A glutamate stood out on one strand of this site, an acidic side chain among valines, with a methionine on another strand of the same patch. The site belonged to the DNA-binding Rel homology domain of human nuclear factor of activated T-cells 5, and the binder was a nanobody. Every structure here was modelled, and every verdict on binding was a prediction drawn from those models rather than a measurement.

The target's sequence was: KKSPMLCGQYPVKSEGKELKIVVQPETQHRARYLTEGSRGSVKDRTQQGFPTVKLEGHNEPVVLQVFVGNDSGRVKPHGFYQACRVTGRNTTPCKEVDIEGTTVIEVGLDPSNNMTLAVDCVGILKLRNADVEARIGIAGSKKKSTRARLVFRVNIMRKDGSTLTLQTPSSPILCTQPAG

The nanobody started as: EVQLVESGGGLVQAGGSLRLFCAASGFTFDNYYFSWLRQAPGKRREWVALIFTFDLTTYADSVKDRFTISRDNAKNTVSLQMNSLKPEDTAIYFCARTHPGFFFGDHGGKMYWGQGTQVTVSS

Predicted starting complex, target first:
């Protein structure tokens, strides 16, 4: 049997390594249909910083993956929202990758900052109704869902070439919309 | 069809250098990570180097500071520059494609790599 990659169950901690959210995201975020610049990034609860993650027990470069997941229970991609890259002056370089129909933001995590990253390059994009219908069906699209989590994930290569995946979802975020 | 073709192997004296190439076709090159692996006679295949989608790299301890992995997205190629070669680097070297969400994981039941290129380092 083959499980979708983004719906897999993965631990927060394994093999002496742990992916921690050391600063949680804001409790509310204004999602946009299209976001540019750093003003669209998910902030921390102080509004002066950003959600921050640290990989403990591992001191080699990895890619941190970030996507928008459901608000509780088993992690899966959200039906109404997805991640988007926020471009602006001094934002951390990152890349958008399409995985299983949703956008995943990939950003480097390396020893230069003690395997710690303030994630200033990720916003939340609200999908248009047609895109929601394509993702979760017409019936699913009629139930509004405005709460989401940021899901953080790393893939660590073992010496034999196999992969250890660690994943941790954030506290829930209420996604509000612009007026209009 | 997915194809990865390694080249650039050969015989070299200890202390010498070689550059390996991997030509990729049949898929969207930019969406994937790539690795070099090697297998010496009688030994298990071991990981050598990995390059991510935005040029972040990581290396096995045994080759750090001697080997450099790189990619050319315009030419769909992955390279491995090998300097200060030692007899223990003697092996068949393989280029492998890795999906961003899975390193060497199941991509429909199979991993993708080429047939390999032989590197022999004389003592």
């Amino acid at each position: 049997k083959k499980s979708p990659m983004l719906c897999g169950q993965y631990p927060v901690k394994s093999e002496g390594k742990e992916l921690k959210i050391v600063v949680q995201p804001e409790t509310q975020h204004r999602a946009r249909y299209l976001t540019e610049g750093s003003r669209g990034s998910v902030k921390d609860r102080t509004q002066q910083g950003f959600p921050t993650v640290k990989l403990e027990g591992h001191n080699e470069p990895v890619v941190l993956q970030v996507f928008v997941g459901n608000d509780s229970g088993r992690v899966k991609p959200h039906g109404f929202y997805q991640a988007c890259r926020v471009t602006g002056r001094n934002t951390t370089p990152c890349k958008e990758v399409d995985i299983e129909g949703t956008t995943v933001i990939e950003v480097g995590l390396d020893p230069s900052n003690n395997m710690t990253l303030a994630v200033d390059c990720v916003g939340i994009l609200k999908l248009r109704n047609a895109d929601v219908e394509a993702r979760i069906g017409i019936a699913g699209s009629k139930k509004k869902s405005t709460r989401a989590r940021l899901v953080f994930r790393v893939n660590i290569m073992r010496k034999d070439g196999s992969t250890l995946t660690l994943q941790t979802p954030s506290s829930p975020i209420l996604c509000t919309q612009p007026a209009g | 069809e997915v194809q990865l073709v390694e080249s650039g192997g050969g015989l070299v004296q200890a202390g010498g250098s070689l550059r390996l190439f991997c030509a990729a076709s049949g898929f969207t090159f930019d969406n994937y990570y790539f690795s070099w692996l090697r297998q010496a006679p009688g030994k298990r295949r071991e990981w050598v180097a990995l390059i991510f989608t935005f040029d972040l790299t990581t290396y096995a301890d045994s080759v750090k500071d001697r080997f450099t992995i790189s990619r050319d997205n315009a030419k769909n190629t992955v390279s491995l520059q090998m300097n200060s070669l030692k007899p223990e680097d003697t092996a068949i070297y393989f280029c492998a494609r890795t999906h961003p969400g899975f390193f060497f994981g199941d991509h429909g039941g199979k991993m993708y790599w080429g047939q390999g290129t032989q590197v022999t380092v004389s003592s």

Numbering ran sequentially along each chain, without an antibody scheme. Each variant was built on the best design so far, the template.

The first swap was F54L in CDR2, where the phenylalanine lay against the target's E106 and V107. The predicted consequence for complex formation was a large gain, and this variant became the template. Leucine kept V107 and reached the target's C94 and K95, so a smaller, branched side chain probably fitted that corner better.

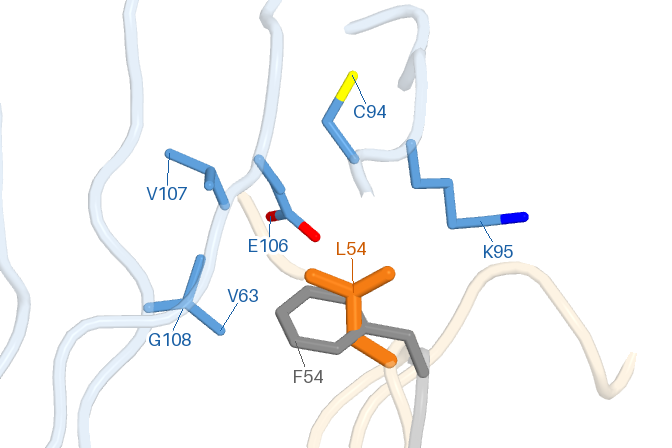
F54L beside target C94, K95, E106 and V107, with the old side chain gray, the new one orange and the target's residues blue. Each close-up shows one of several predicted models, with close polar atoms joined by dashes; some don't hold up in repeat predictions, and the text doesn't count them.

Next came P100V, F103L and F104P in CDR3. On the target, the proline had touched V97 and made a backbone hydrogen bond to Q65, the first phenylalanine had covered N155, M157 and T163, and the second had met G161. The takeaway was that predicted binding improved, and all three were kept. V100 made only glancing contacts, L103 held the old patch and added target I156, and P104's backbone hydrogen-bonded to target T163. The loop may have settled better, though no single swap could claim the credit.

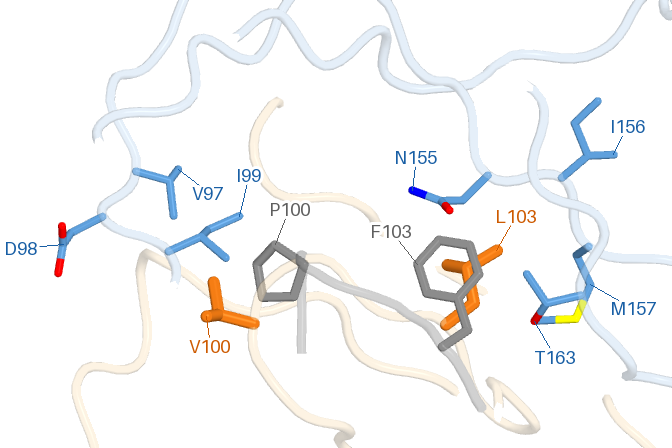
F103L and P100V with target V97, I99, N155, M157 and T163.

D30Y, T57L and F102I replaced residues that, respectively, brushed target K95, brushed target P61 and rested on target M5. The computed call was binding much weaker than the template's. The model could not place this nanobody reliably, so there were no contacts to explain why.

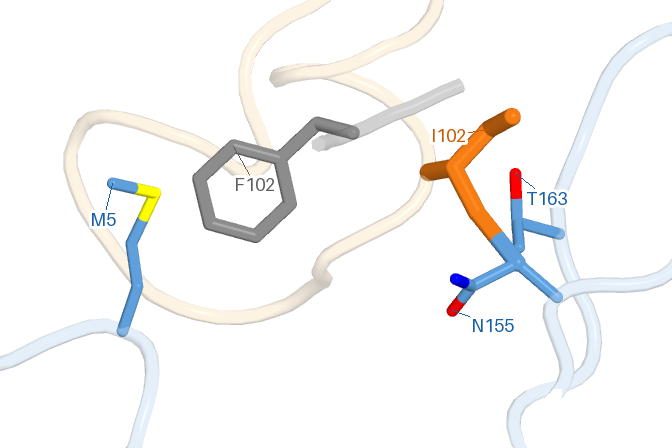
F102I with target M5, N155 and T163.

F52M and T53S changed neighbours in CDR2. F52 had covered the target's V62 and V63, while T53 leaned on its K95 and hydrogen-bonded to its E106. With these swaps, the template was expected to be roughly matched, and it stayed. Methionine retained only V63, serine kept the bond to E106, and the binder's D30 gained a backbone hydrogen bond to K95 while its Y33 lost contacts. Gains and losses seemed to cancel.

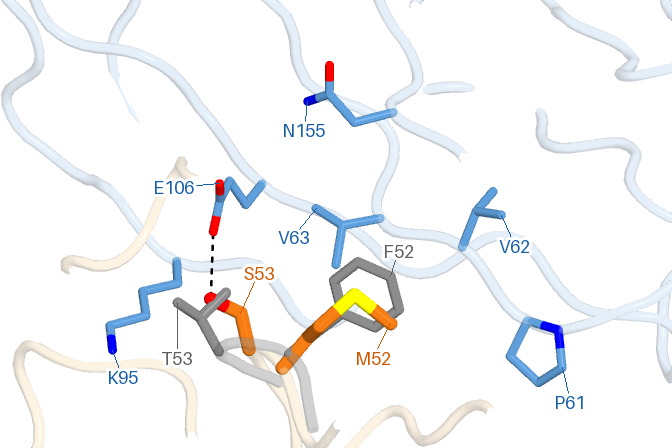
T53S and F52M with target V62, V63, K95 and E106.

Then came L54R, T57D and F102M, at positions that had touched the target's C94 and V107, grazed its P61 and met its M5, respectively. Incorporating them was predicted to reduce affinity sharply, and they were dropped. No dependable arrangement of the complex emerged. Arginine's charge may have suited the leucine's niche poorly, but this variant also altered positions 57 and 102, as the earlier unplaceable one had.

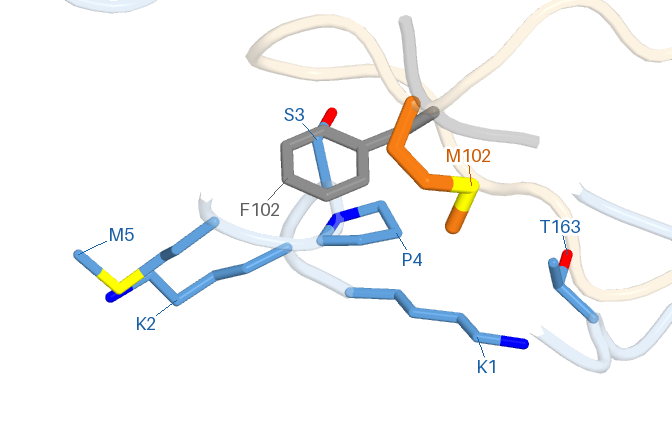
F102M with target K1 through M5 and T163.

T53S was then tried alone, removing a methyl group from the threonine that contacted target K95 and E106. For complex formation, the modelled result was a loss, and the template stood. Serine still bonded to E106 but no longer leaned on K95, plausibly for want of that methyl. By implication, M52 had compensated in the earlier pair.

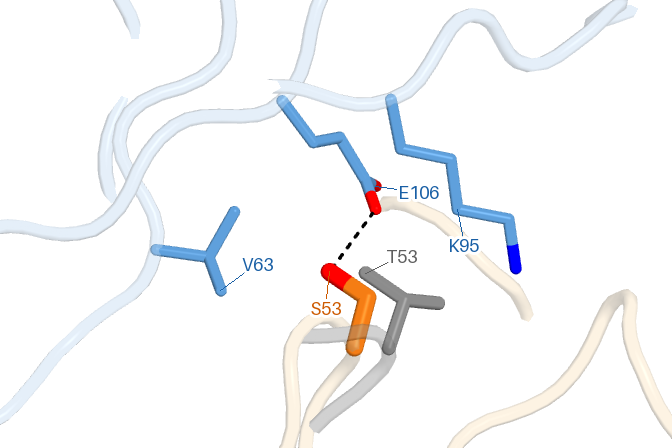
T53S with target V63, K95 and E106.

L103F put a ring back where leucine covered the target's N155, I156, M157 and T163. Here, predicted binding held about steady, and the leucine stayed. The phenylalanine lay against target V97 and D98 instead, suggesting that an alternative resting place offset what it had left.

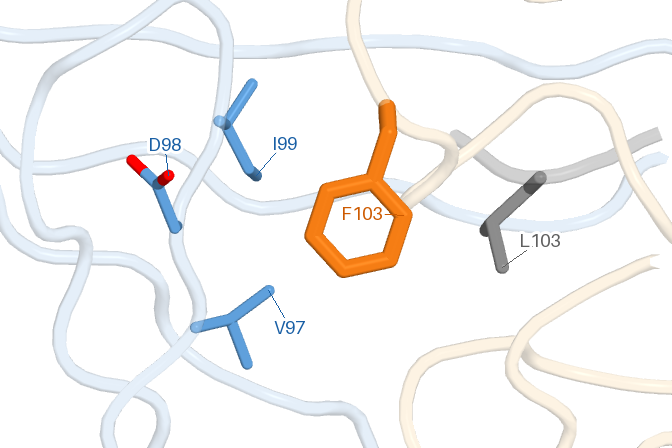
L103F with target V97, D98 and I99, the old binder overlaid on the new pose.

The next variant combined F52M, T53S and H107E. The binder's F52 had contacted target V62 and V63, and its T53 target K95 and E106, while H107 in CDR3 had no consistent partner. The prediction was a slight improvement, making this the template. M52 and S53 behaved as before, E107 grazed target K2, and the binder's D30 formed a salt bridge with K95. Since the pair alone had been neutral, the small edge probably came from placing an acid near the target's lysine-bearing amino terminus.

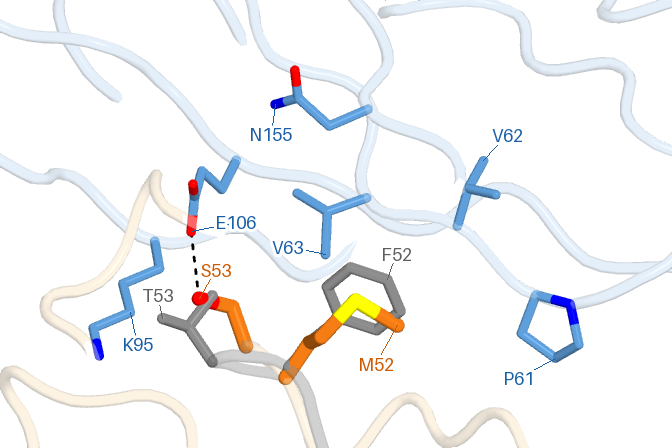
T53S and F52M among target V62, V63, K95 and E106.

L54F and E107D followed, where leucine had nestled against target P93, C94 and V107, and glutamate had just reached target K2. The template was expected to remain the better binder by far. Phenylalanine spread over the target's C94, K95 and E106 through G108 but lost P93, while aspartate skimmed its K1. This agreed with the earlier preference for leucine, although the shorter acid might have contributed.

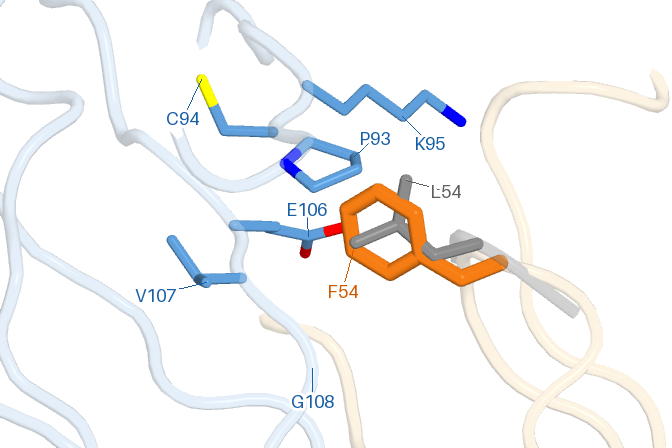
L54F with target P93, C94, K95, E106, V107 and G108.

D30Q, T57Y and G101Y came together. The aspartate had been salt-bridged to target K95, the threonine had brushed target P61, and the glycine had lightly touched several target residues, including M5 and I99. Incorporating these swaps lowered the computed affinity, so none was kept. Y101 pressed against M5 and I99 and made a backbone hydrogen bond to target N155, but Y57 remained peripheral and Q30 scarcely reached K95. Losing that hold on the lysine may have contributed, as may the added bulk.

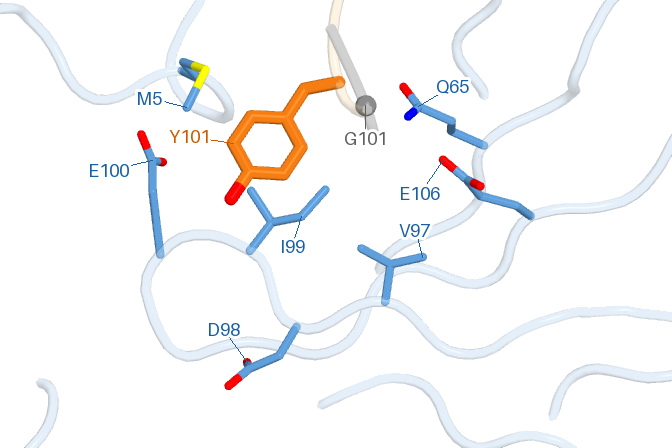
G101Y with target M5, Q65, I99 and E106.

D30Q, L103N and E107Q put amides in place of the salt bridge to target K95, the leucine on the patch around target M157, and the acid near target K2. Predicted binding was essentially unchanged, and the template stayed. Q30 kept the backbone bond to K95, N103 only grazed target M5, and Q107 had no lasting partner. The nanobody shifted, and new contacts from its Y33 and W47 perhaps made up the difference.

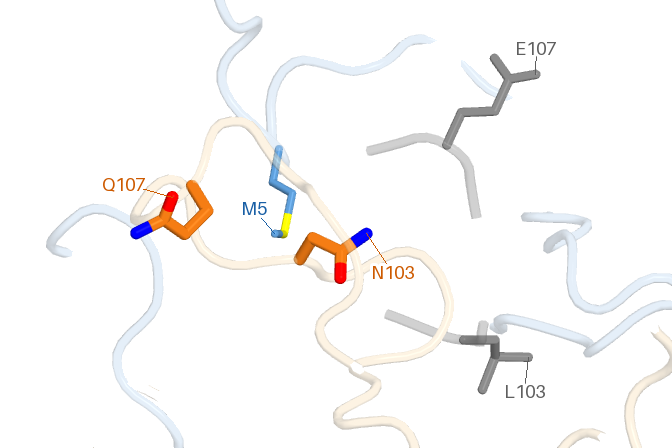
L103N and E107Q with target M5, the old binder overlaid on the new pose.

M52F and E107D changed the methionine on target V63 and the glutamate near target K2. The model expected the template to bind better than this variant. The ring regained target V62, but the aspartate found no steady contact, and the binder's D30 lost its salt bridge. A flexible side chain at 52, a longer acid at 107, or both may have mattered.

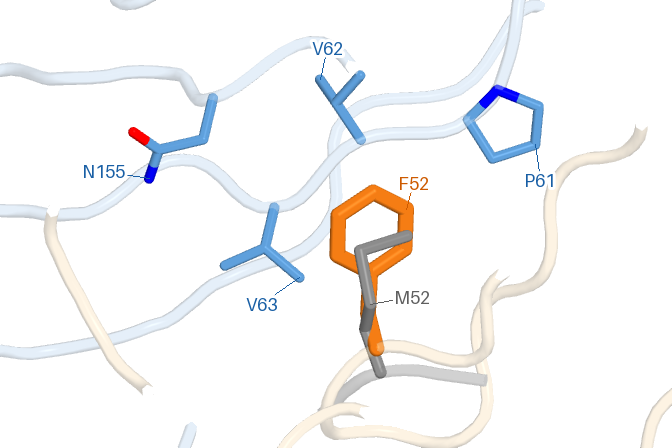
M52F with target P61, V62, V63 and N155.

S53T, P104F and E107D replaced residues that had bonded to target E106, rested on target M157 and brushed target K2, respectively. Together they were predicted to cut affinity steeply, and they were set aside. Threonine kept the bond and touched target K95, but F104 and D107 only skimmed the target's amino terminus. The nanobody moved, breaking the links from its D30 to K95 and the hydrogen bond from its Y33 to E106, which likely accounted for some of the drop.

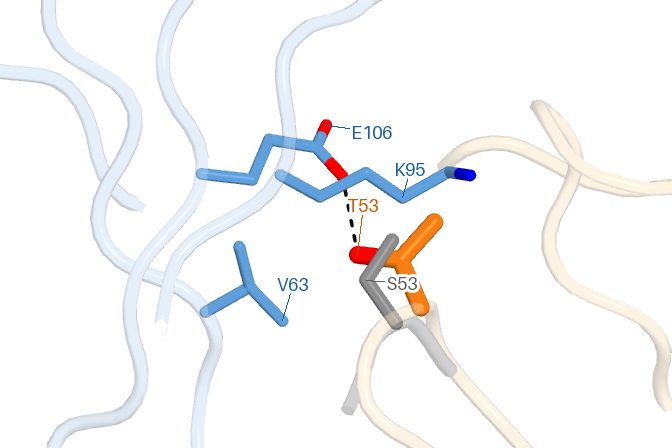
S53T with target V63, K95 and E106.

N31D in CDR1 and K110G in CDR3 changed residues with no persistent target contact. The computed effect on complex formation was a gain, and this became the template. Neither new residue had a steady partner either, so contacts did not explain it. Both swaps made the binder more negative, which might have suited a site bearing several lysines.

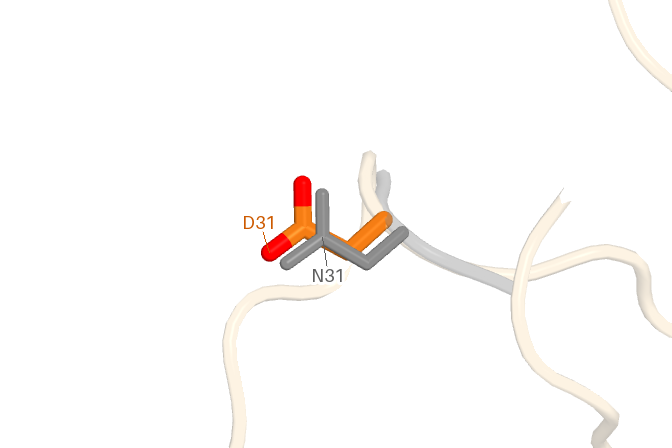
N31D, with no target residue close enough to be drawn.

P104F, on its own, replaced the proline lying against target M157. The upshot was that predicted binding deteriorated, so proline remained. Phenylalanine touched M157 and target G161, but the binder's L103 lost target N155 and its D106 lost a hydrogen bond to target T163. Proline's rigidity may have helped position the surrounding loop.

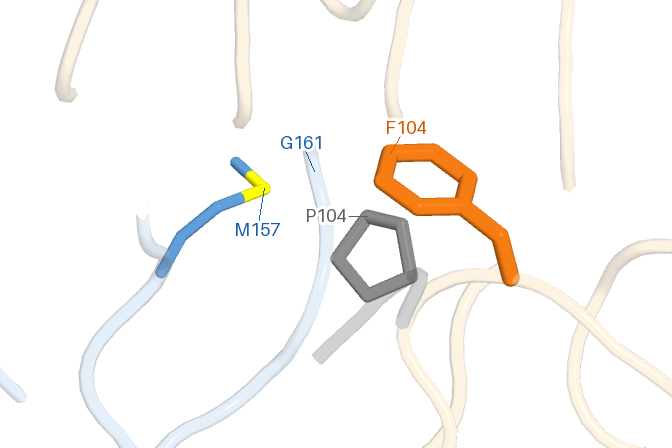
P104F with target M157 and G161, the old binder overlaid on the new pose.

L54F and L103F enlarged two leucines, one against the target's P93, C94 and V107, the other against its N155, M157 and T163. The predicted call was weaker binding than the template's. F54 again gave up P93 while reaching target K95 and E106, and F103 kept its patch and added target I156. Because L103F alone had been neutral on an earlier template, position 54 was the likelier cause.

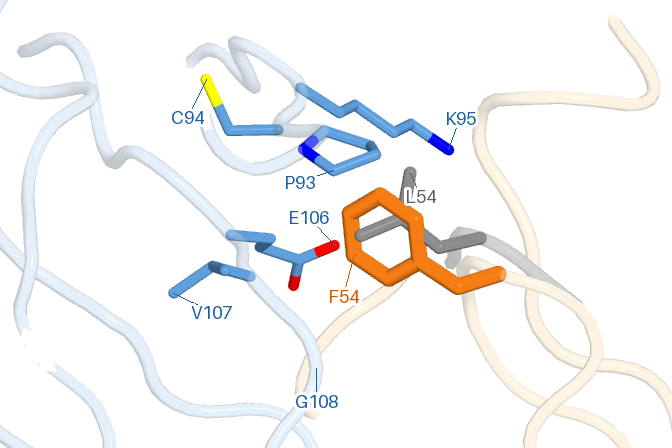
L54F among target P93, C94, K95, E106 and V107.

The best design overall was therefore the template carrying N31D, F52M, T53S, F54L, P100V, F103L, F104P, H107E and K110G. It was predicted to bind far better than the start, with a confidently modelled interface.

Its sequence was: EVQLVESGGGLVQAGGSLRLFCAASGFTFDDYYFSWLRQAPGKRREWVALIMSLDLTTYADSVKDRFTISRDNAKNTVSLQMNSLKPEDTAIYFCARTHVGFLPGDEGGGMYWGQGTQVTVSS

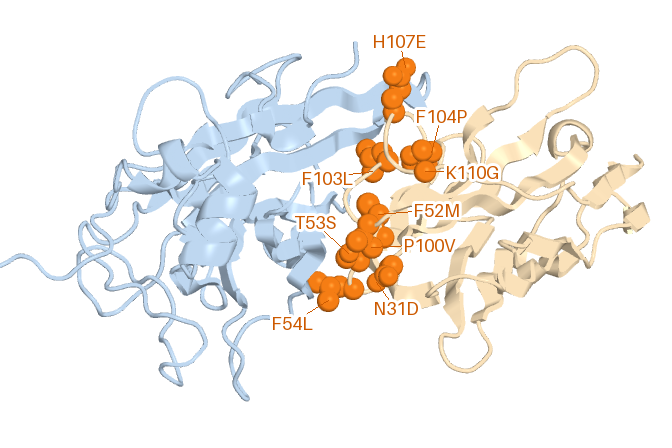
The whole final complex, with the target pale blue, the binder pale orange and the side chains that differ from the start as orange spheres.

So what did this target want? Most clearly, the predictions favored leucine at binder position 54, against target P93, C94 and V107, and proline at 104, beside target M157. They leaned toward methionine at 52 over target V63, at least alongside serine at 53. Hydroxyl groups at binder positions 33 and 53 engaged that strand glutamate, E106, while the binder's hydrophobic V100 and F102 covered target V97, M5 and I99. Position 103 was more forgiving.

Around this core, the favored design paired opposite charges: the binder's D30, D61 and E107 with the target's K95, K159 and K1, and the binder's K64 with the target's E60. The predictions argued against phenylalanine at 54 or 104, and against serine at 53 without the neighbouring methionine. More tentatively, since these swaps never came alone, they discouraged arginine at 54, shortening the acid at 107, and changing positions 57 and 102 together.